User: A glutamine on one of the target's helices, touched by several binder side chains, sits at the heart of this site. The target is a Legionella diadenosine tetraphosphate (Ap4A) hydrolase-like HIT family hydrolase, and the design is an 80-residue minibinder.

Target sequence: MFCIDERIQSSCFTLGDWPLSRVLLKNEVQFPWLILVPRKDNIQEIHQLDKDERIQLMEEINQLSRLMTDYFKPDKLNVGALGNIVSQLHVHVVARSTTDCLWPQGIWQPALKTIPYDEEQLSVFIPKLSGLISNAGAVWR

Starting binder: SRSRRVQIRLLRLARRMAARHDPRDADRTLAALNSFYFQHRNGRPVARSEADVRRRLRDIYSPAELDEMLREAKRIVGIR

Co-folded model of the target and the binder:
């Protein structure tokens, strides 16, 4: 039975599902930060996915990157999977700006304090981003 | 918190501006204003942050509307 780790569940908002991954928004307003969680049991590393699943994951990363570039207009995307705290495989796609509070450092910094979205702002962003995720998934139907 | 209060005021500004055209554009407007706020907190020169907002929103708003929006955004985030 596929289940998302509680630490991801409690810090993110579900936007929708693509053929392989659940797509989530991290509750951090300083960086537009989406996460892909492959819906497979007991997967901690990319190589544990089979070949077709690894290909699908890369296509989902590509589609998410295009969507985030169009919507957020970042200077760069950071794409990564670490897993040192939450071992369940999850891929981060983070929109970065040369002016963000961590530039040019990577996104994983001990001193970063999370700033959550205000709930009223979320009532705007969640429906919009969920719609964009759903529309972008049409390429796989 | 102060960040939450700023976020609420930026949302109200985005809705007010979008309502002049298409209320559904409040989301893009808000995203640009959030970016403006956090660029300011990181010390980016105001002119660069303003140019970014104009680039992102010039398909929705006139130059005069962008001037008004940015004047209000600066007041909300505490720029002199």
């Amino acid at each position: 039975m596929f289940c998302i780790d509680e630490r991801i569940q409690s810090s993110c908002f579900t936007l929708g599902d693509w053929p392989l991954s659940r797509v989530l928004l991290k509750n951090e307003v300083q960086f537009p930060w989406l996460i892909l969680v492959p819906r497979k049991d007991n997967i901690q590393e990319i190589h544990q996915l089979d070949k077709d699943e690894r290909i699908q994951l890369m296509e989902e990363i590509n589609q998410l990157s295009r969507l985030m570039t169009d919507y957020f207009k970042p200077d760069k995307l950071n794409v990564g999977a670490l897993g040192n705290i939450v071992s369940q495989l999850h891929v981060h796609v983070v929109a970065r700006s040369t002016t963000d509070c961590l530039w040019p450092q990577g996104i994983w910094q001990p001193a970063l304090k999370t700033i959550p979205y205000d709930e009223e702002q979320l009532s705007v962003f969640i429906p919009k981003l969920s719609g964009l995720i759903s529309n972008a998934g049409a390429v796989w139907r | 918190s102060r960040s939450r209060r700023v976020q609420i005021r930026l949302l109200r500004l985005a809705r007010r501006m979008a309502a002049r055209h298409d209320p559904r554009d409040a989301d893009r407007t808000l995203a640009a204003l959030n970016s403006f706020y956090f660029q300011h907190r990181n010390g980016r020169p105001v002119a660069r942050s303003e140019a970014d907002v104009r680039r992102r929103l010039r398909d929705i708003y006139s130059p005069a509307e962008l001037d008004e929006m940015l004047r209000e955004a600066k007041r909300i985030v505490g720029i002199r």

How should I read the candidates?

Expert: Every structure and outcome here is computed rather than measured. That glutamine is target Gln121, met by binder helices 1 and 2. Each candidate makes substitutions in the best binder so far, the baseline, and is compared with it.

User: How does p.Leu30Met change affinity for the target?

Expert: It probably lowers it sharply. Binder Leu30, on helix 2, rests against target Gln121 and Phe125. Methionine yields no reliable pose, perhaps because a longer, unbranched chain fits that surface poorly.

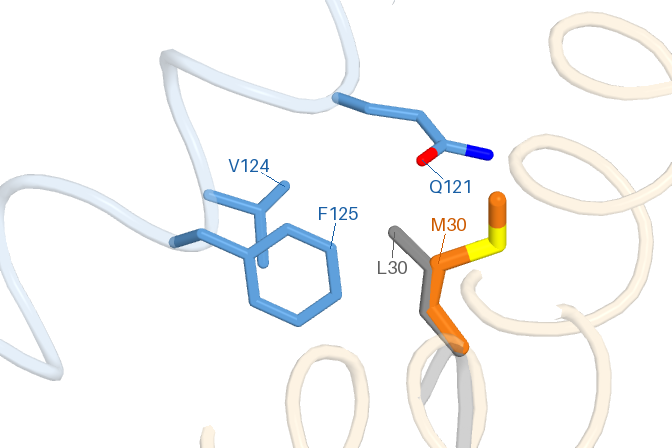
p.Leu30Met overlaid on the baseline pose, with the old side chain gray, the new one orange, and target Gln121, Val124 and Phe125 blue. Dashes in these pictures mark polar contacts in a single prediction; the text counts only contacts that most of the models share.

User: Would dropping p.Asp27Asn from the panel mean missing a better binder?

Expert: No, predicted binding declines steeply. Binder Asp27, on helix 2, hydrogen-bonds to target Tyr71 and touches Lys128. Asparagine removes the charge near that lysine, but the complex cannot be modelled confidently, so the cause is uncertain.

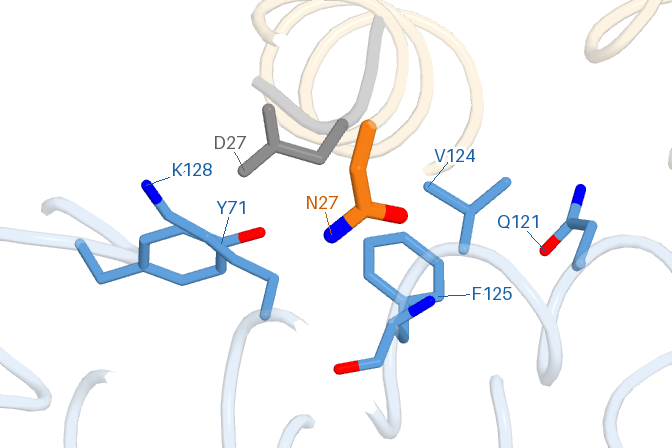
p.Asp27Asn overlaid on the baseline pose, near target Tyr71 and Lys128.

User: Is p.Asn42Ala favourable or unfavourable for binding?

Expert: Favourable, by prediction. Both side chains touch target Cys101 from helix 2, so the contacts don't explain the gain, though a small residue may sit more easily against that loop. Ala42 joins the baseline.

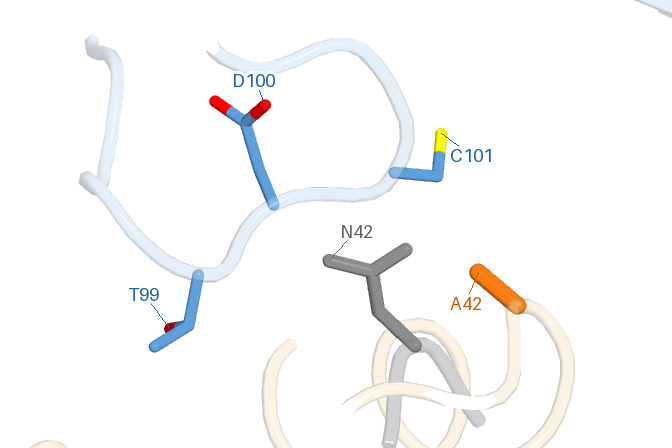
p.Asn42Ala beside target Thr99, Asp100 and Cys101.

User: Is p.Gln7Leu/p.Ala31Tyr predicted to strengthen or weaken binding?

Expert: It is predicted to weaken it greatly. On binder helix 1, Leu7 loses glutamine's hydrogen bonds to the target backbone at Pro116 and Asp118, and its contacts with Val29 and Tyr117. On helix 2, Tyr31 keeps alanine's contact with target Phe125, reaches Pro32 and Phe72, and hydrogen-bonds to Tyr117. Neither substitution can be blamed alone.

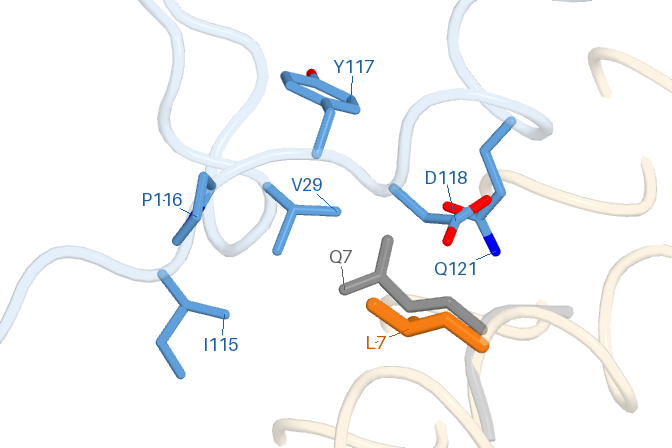
p.Gln7Leu among target Val29, Pro116, Tyr117 and Asp118.

User: What happens to binding with p.Asp52Ser?

Expert: It likely falls a long way. Binder Asp52, on helix 3, lies near target Asp75, so serine might seem to relieve repulsion. Yet no dependable pose emerges, and the contacts don't say why.

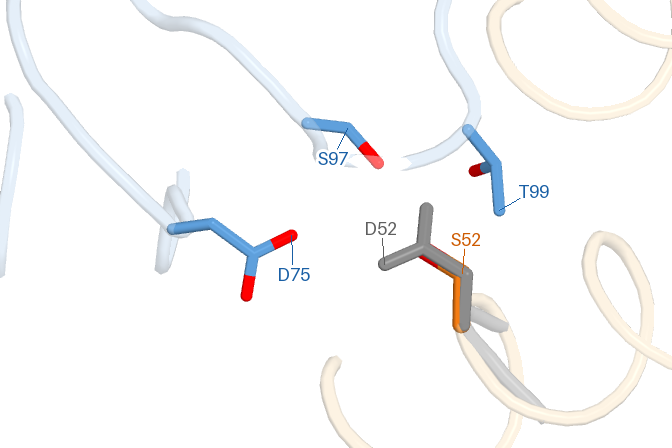
p.Asp52Ser overlaid on the baseline pose, near target Asp75, Ser97 and Thr99.

User: How does p.Leu11Met/p.Arg44His change affinity?

Expert: It probably lowers it severely. Binder Leu11, on helix 1, lies against target Glu120 and Gln121. Arg44, in a binder loop, hydrogen-bonds to the target backbone at Thr99, Asp100 and Trp103. Histidine may be too short for that, but the pose is uncertain and the two effects are inseparable.

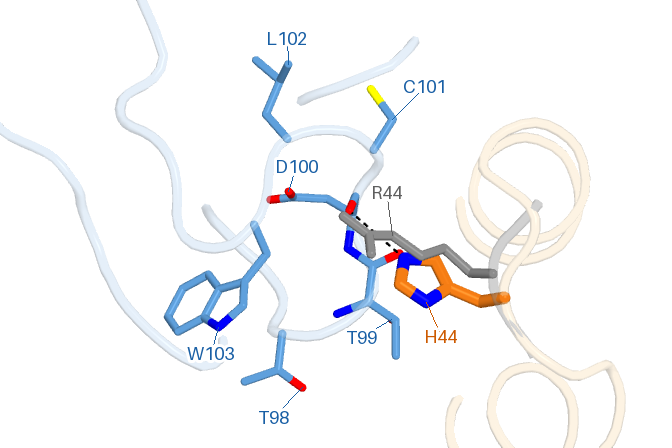
p.Arg44His beside target Thr99, Asp100 and Trp103.

User: Would I miss a better binder by dropping p.Ile8Arg/p.Asp27Ala?

Expert: Yes, keep it; it is predicted to bind far better. On helix 1, Ile8 only touches target Asp118, whereas Arg8 forms a salt bridge with it and reaches target Glu120. Binder Ala27 gives up the hydrogen bond to target Tyr71 but still meets Lys128. Binder Arg4 also gains a salt bridge to target Glu119. Positive charge plausibly suits this acidic stretch, although neither substitution is tested alone. Both enter the baseline.

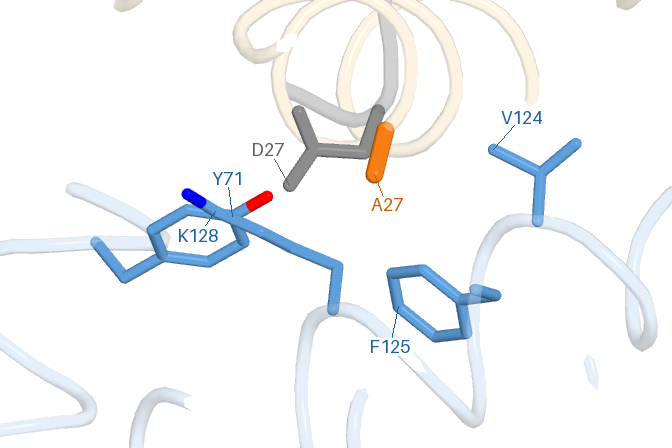
p.Asp27Ala near target Tyr71, Phe125 and Lys128.

User: State whether p.Gln7Tyr is favourable or unfavourable.

Expert: Unfavourable, in the prediction. Tyrosine still touches target Asp118 and Gln121, but loses Val29, Tyr117 and both hydrogen bonds to the target backbone. The salt bridges from binder Arg4 and Arg8 also disappear, suggesting that the ring disturbs helix 1.

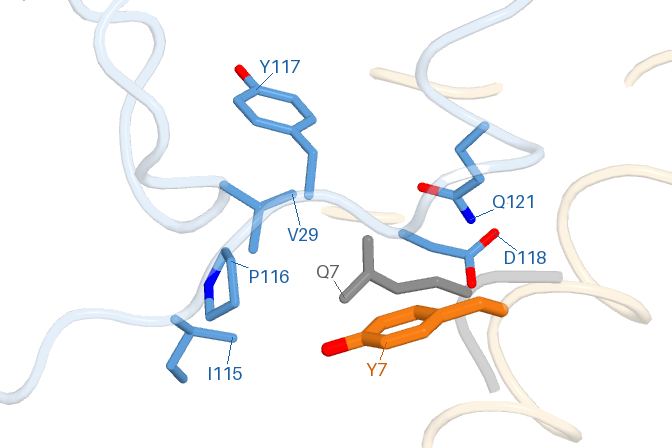
p.Gln7Tyr among target Tyr117, Asp118 and Gln121.

User: Should p.Asn34Gln strengthen or weaken binding?

Expert: It is predicted to weaken it drastically. Binder Asn34, on helix 2, touches target Val29 and hydrogen-bonds to Gln121. Glutamine leaves no trustworthy pose; its extra methylene may push the amide out of register.

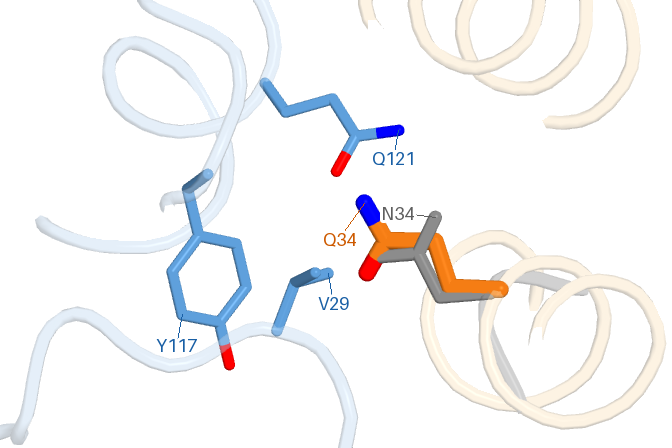
p.Asn34Gln overlaid on the baseline pose, near target Val29, Tyr117 and Gln121.

User: What happens to binding with p.Ala42Met?

Expert: It likely drops sharply. Methionine touches target Cys101 just as alanine does. Since alanine also outranks asparagine, a preference for small size is a reasonable inference.

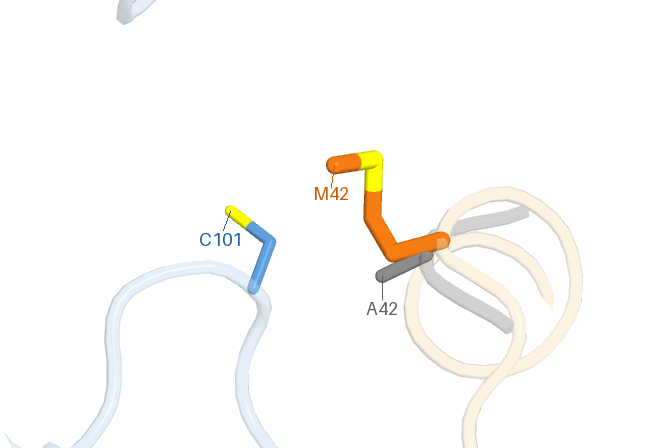
p.Ala42Met beside target Cys101.

User: How does p.Arg24Asp change affinity?

Expert: It probably raises it. Binder Arg24, on helix 2, only grazes target Lys128, another positive residue. Aspartate settles against that lysine in a salt bridge, and binder Leu30 regains a contact with target Phe125. Complementary charge is the likely reason, and Asp24 joins the baseline.

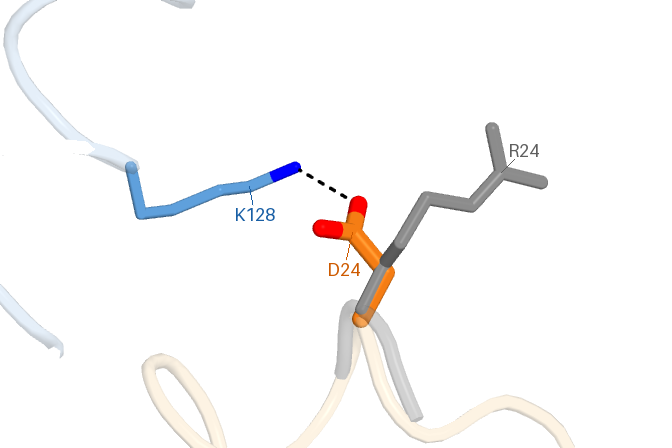
p.Arg24Asp beside target Lys128.

User: If I drop p.Gln7Thr, do I miss a better binder?

Expert: No, predicted binding is about the same, so the baseline keeps Gln7. Of glutamine's contacts, threonine retains only the hydrogen bond from its own backbone to target Gln121. A new salt bridge from binder Arg8 to target Glu120 may compensate. Lost glutamine contacts alone therefore seem insufficient to explain the leucine and tyrosine candidates.

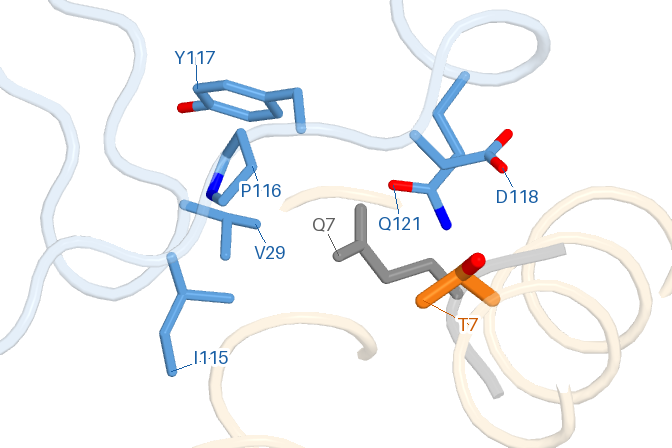
p.Gln7Thr near target Pro116, Asp118 and Gln121.

User: Is p.Phe38Gln/p.Arg44Tyr favourable or unfavourable?

Expert: Strongly unfavourable, as modelled. Binder Phe38, on helix 2, covers target Val29, Gln30 and Ile115, and glutamine loses Ile115. Binder Tyr44 still touches target Thr99 but lacks arginine's hydrogen bonds to the loop backbone. Either loss could contribute.

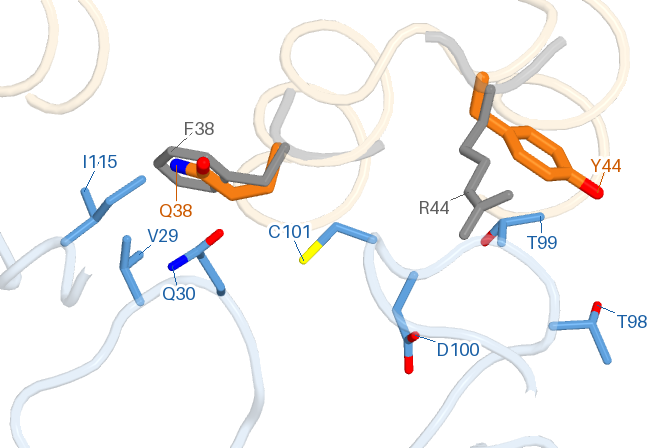
p.Phe38Gln/p.Arg44Tyr with target Val29, Gln30, Thr99 and Ile115.

User: Is p.Leu30Ile expected to strengthen or weaken binding?

Expert: Neither; predicted binding stays about level. Isoleucine keeps target Gln121 and trades Phe125 for Val124, apparently an even exchange of hydrophobic partners. The baseline retains Leu30.

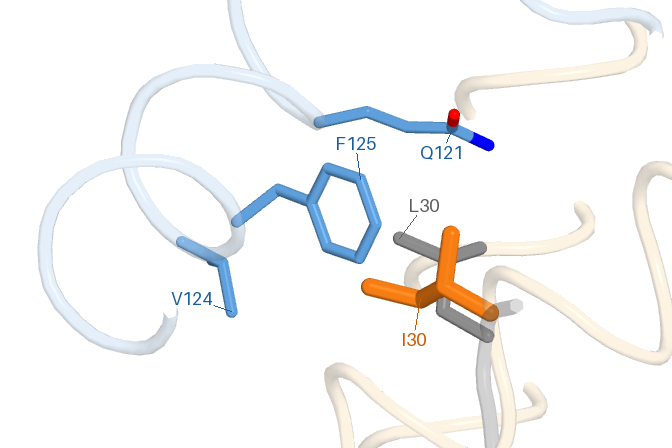
p.Leu30Ile beside target Gln121, Val124 and Phe125.

User: What happens to binding with p.Phe38Leu?

Expert: It likely goes down. Leucine holds target Val29 and Gln30 but falls short of Ile115. Binder Arg41 picks up that contact, seemingly without making up for the ring.

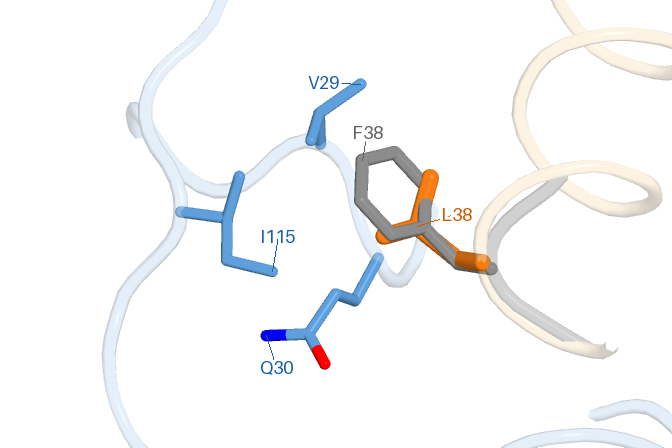
p.Phe38Leu near target Val29, Gln30 and Ile115.

User: How does p.Ala27Phe change affinity?

Expert: It probably lowers it greatly. Binder Ala27 nestles against target Phe125 and Lys128. With phenylalanine the binder cannot be placed reliably, perhaps because the ring lacks room.

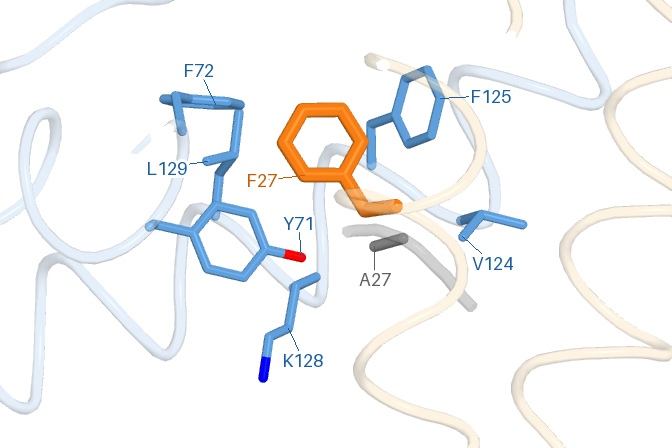
p.Ala27Phe overlaid on the baseline pose, among target Tyr71, Phe125 and Lys128.

User: Would leaving out p.Gln39Ile mean missing a better binder?

Expert: No, drop it; predicted binding declines. Binder Gln39, on helix 2, touches target Thr99 and hydrogen-bonds to it. Isoleucine stays in contact but cannot supply that bond, which plausibly accounts for the decline.

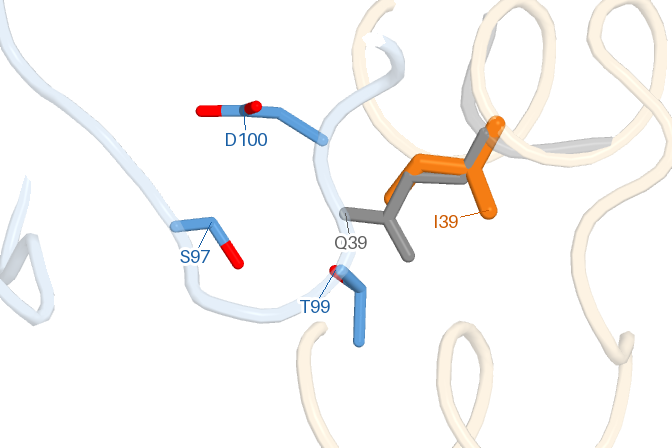
p.Gln39Ile beside target Ser97, Thr99 and Asp100.

User: State whether p.Phe38Val is favourable or unfavourable.

Expert: Unfavourable, by prediction. Valine keeps only target Gln30, losing Val29 and Ile115, although binder Arg41 again reaches the latter. As with leucine, the smaller side chain seems unable to span the patch.

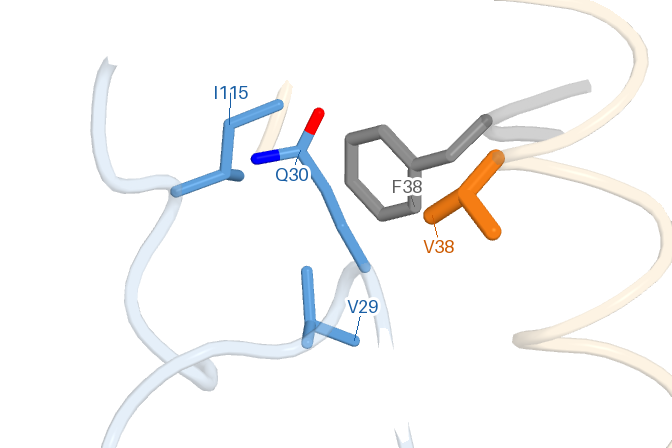
p.Phe38Val near target Val29, Gln30 and Ile115.

User: Which design is best overall?

Expert: The one carrying p.Ile8Arg/p.Arg24Asp/p.Asp27Ala/p.Asn42Ala, which has a confidently modelled interface and is predicted to bind far better than the start.

Its sequence: SRSRRVQRRLLRLARRMAARHDPDDAARTLAALNSFYFQHRAGRPVARSEADVRRRLRDIYSPAELDEMLREAKRIVGIR

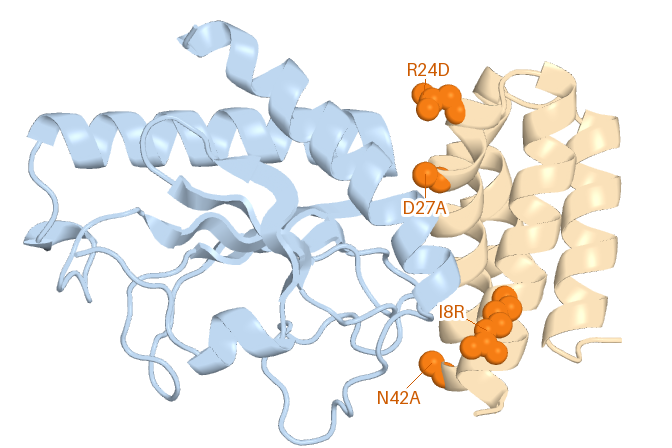
The final complex, with the target pale blue, the binder pale orange and side chains that differ from the start as orange spheres.

User: What does this target want from a binder?

Expert: The predictions favour matched charges: an acid at binder position 24 facing target Lys128, and probably arginine at binder position 8 facing target Asp118, though that gain is shared with binder Ala27.

For packing, they favour binder Phe38 across target Val29, Gln30 and Ile115, with leucine or isoleucine at binder position 30 and alanine at 27 and 42. For hydrogen bonds, they favour binder Asn34 at target Gln121, and binder Gln39 and probably Arg44 at the target's Thr99 loop. Binder position 7 accepts glutamine or threonine.

In the binder, they argue against bulk at 7, 27 and 42, methionine at 30, a longer amide at 34, smaller side chains at 38, isoleucine at 39 and, for reasons the contacts leave open, serine in place of Asp52.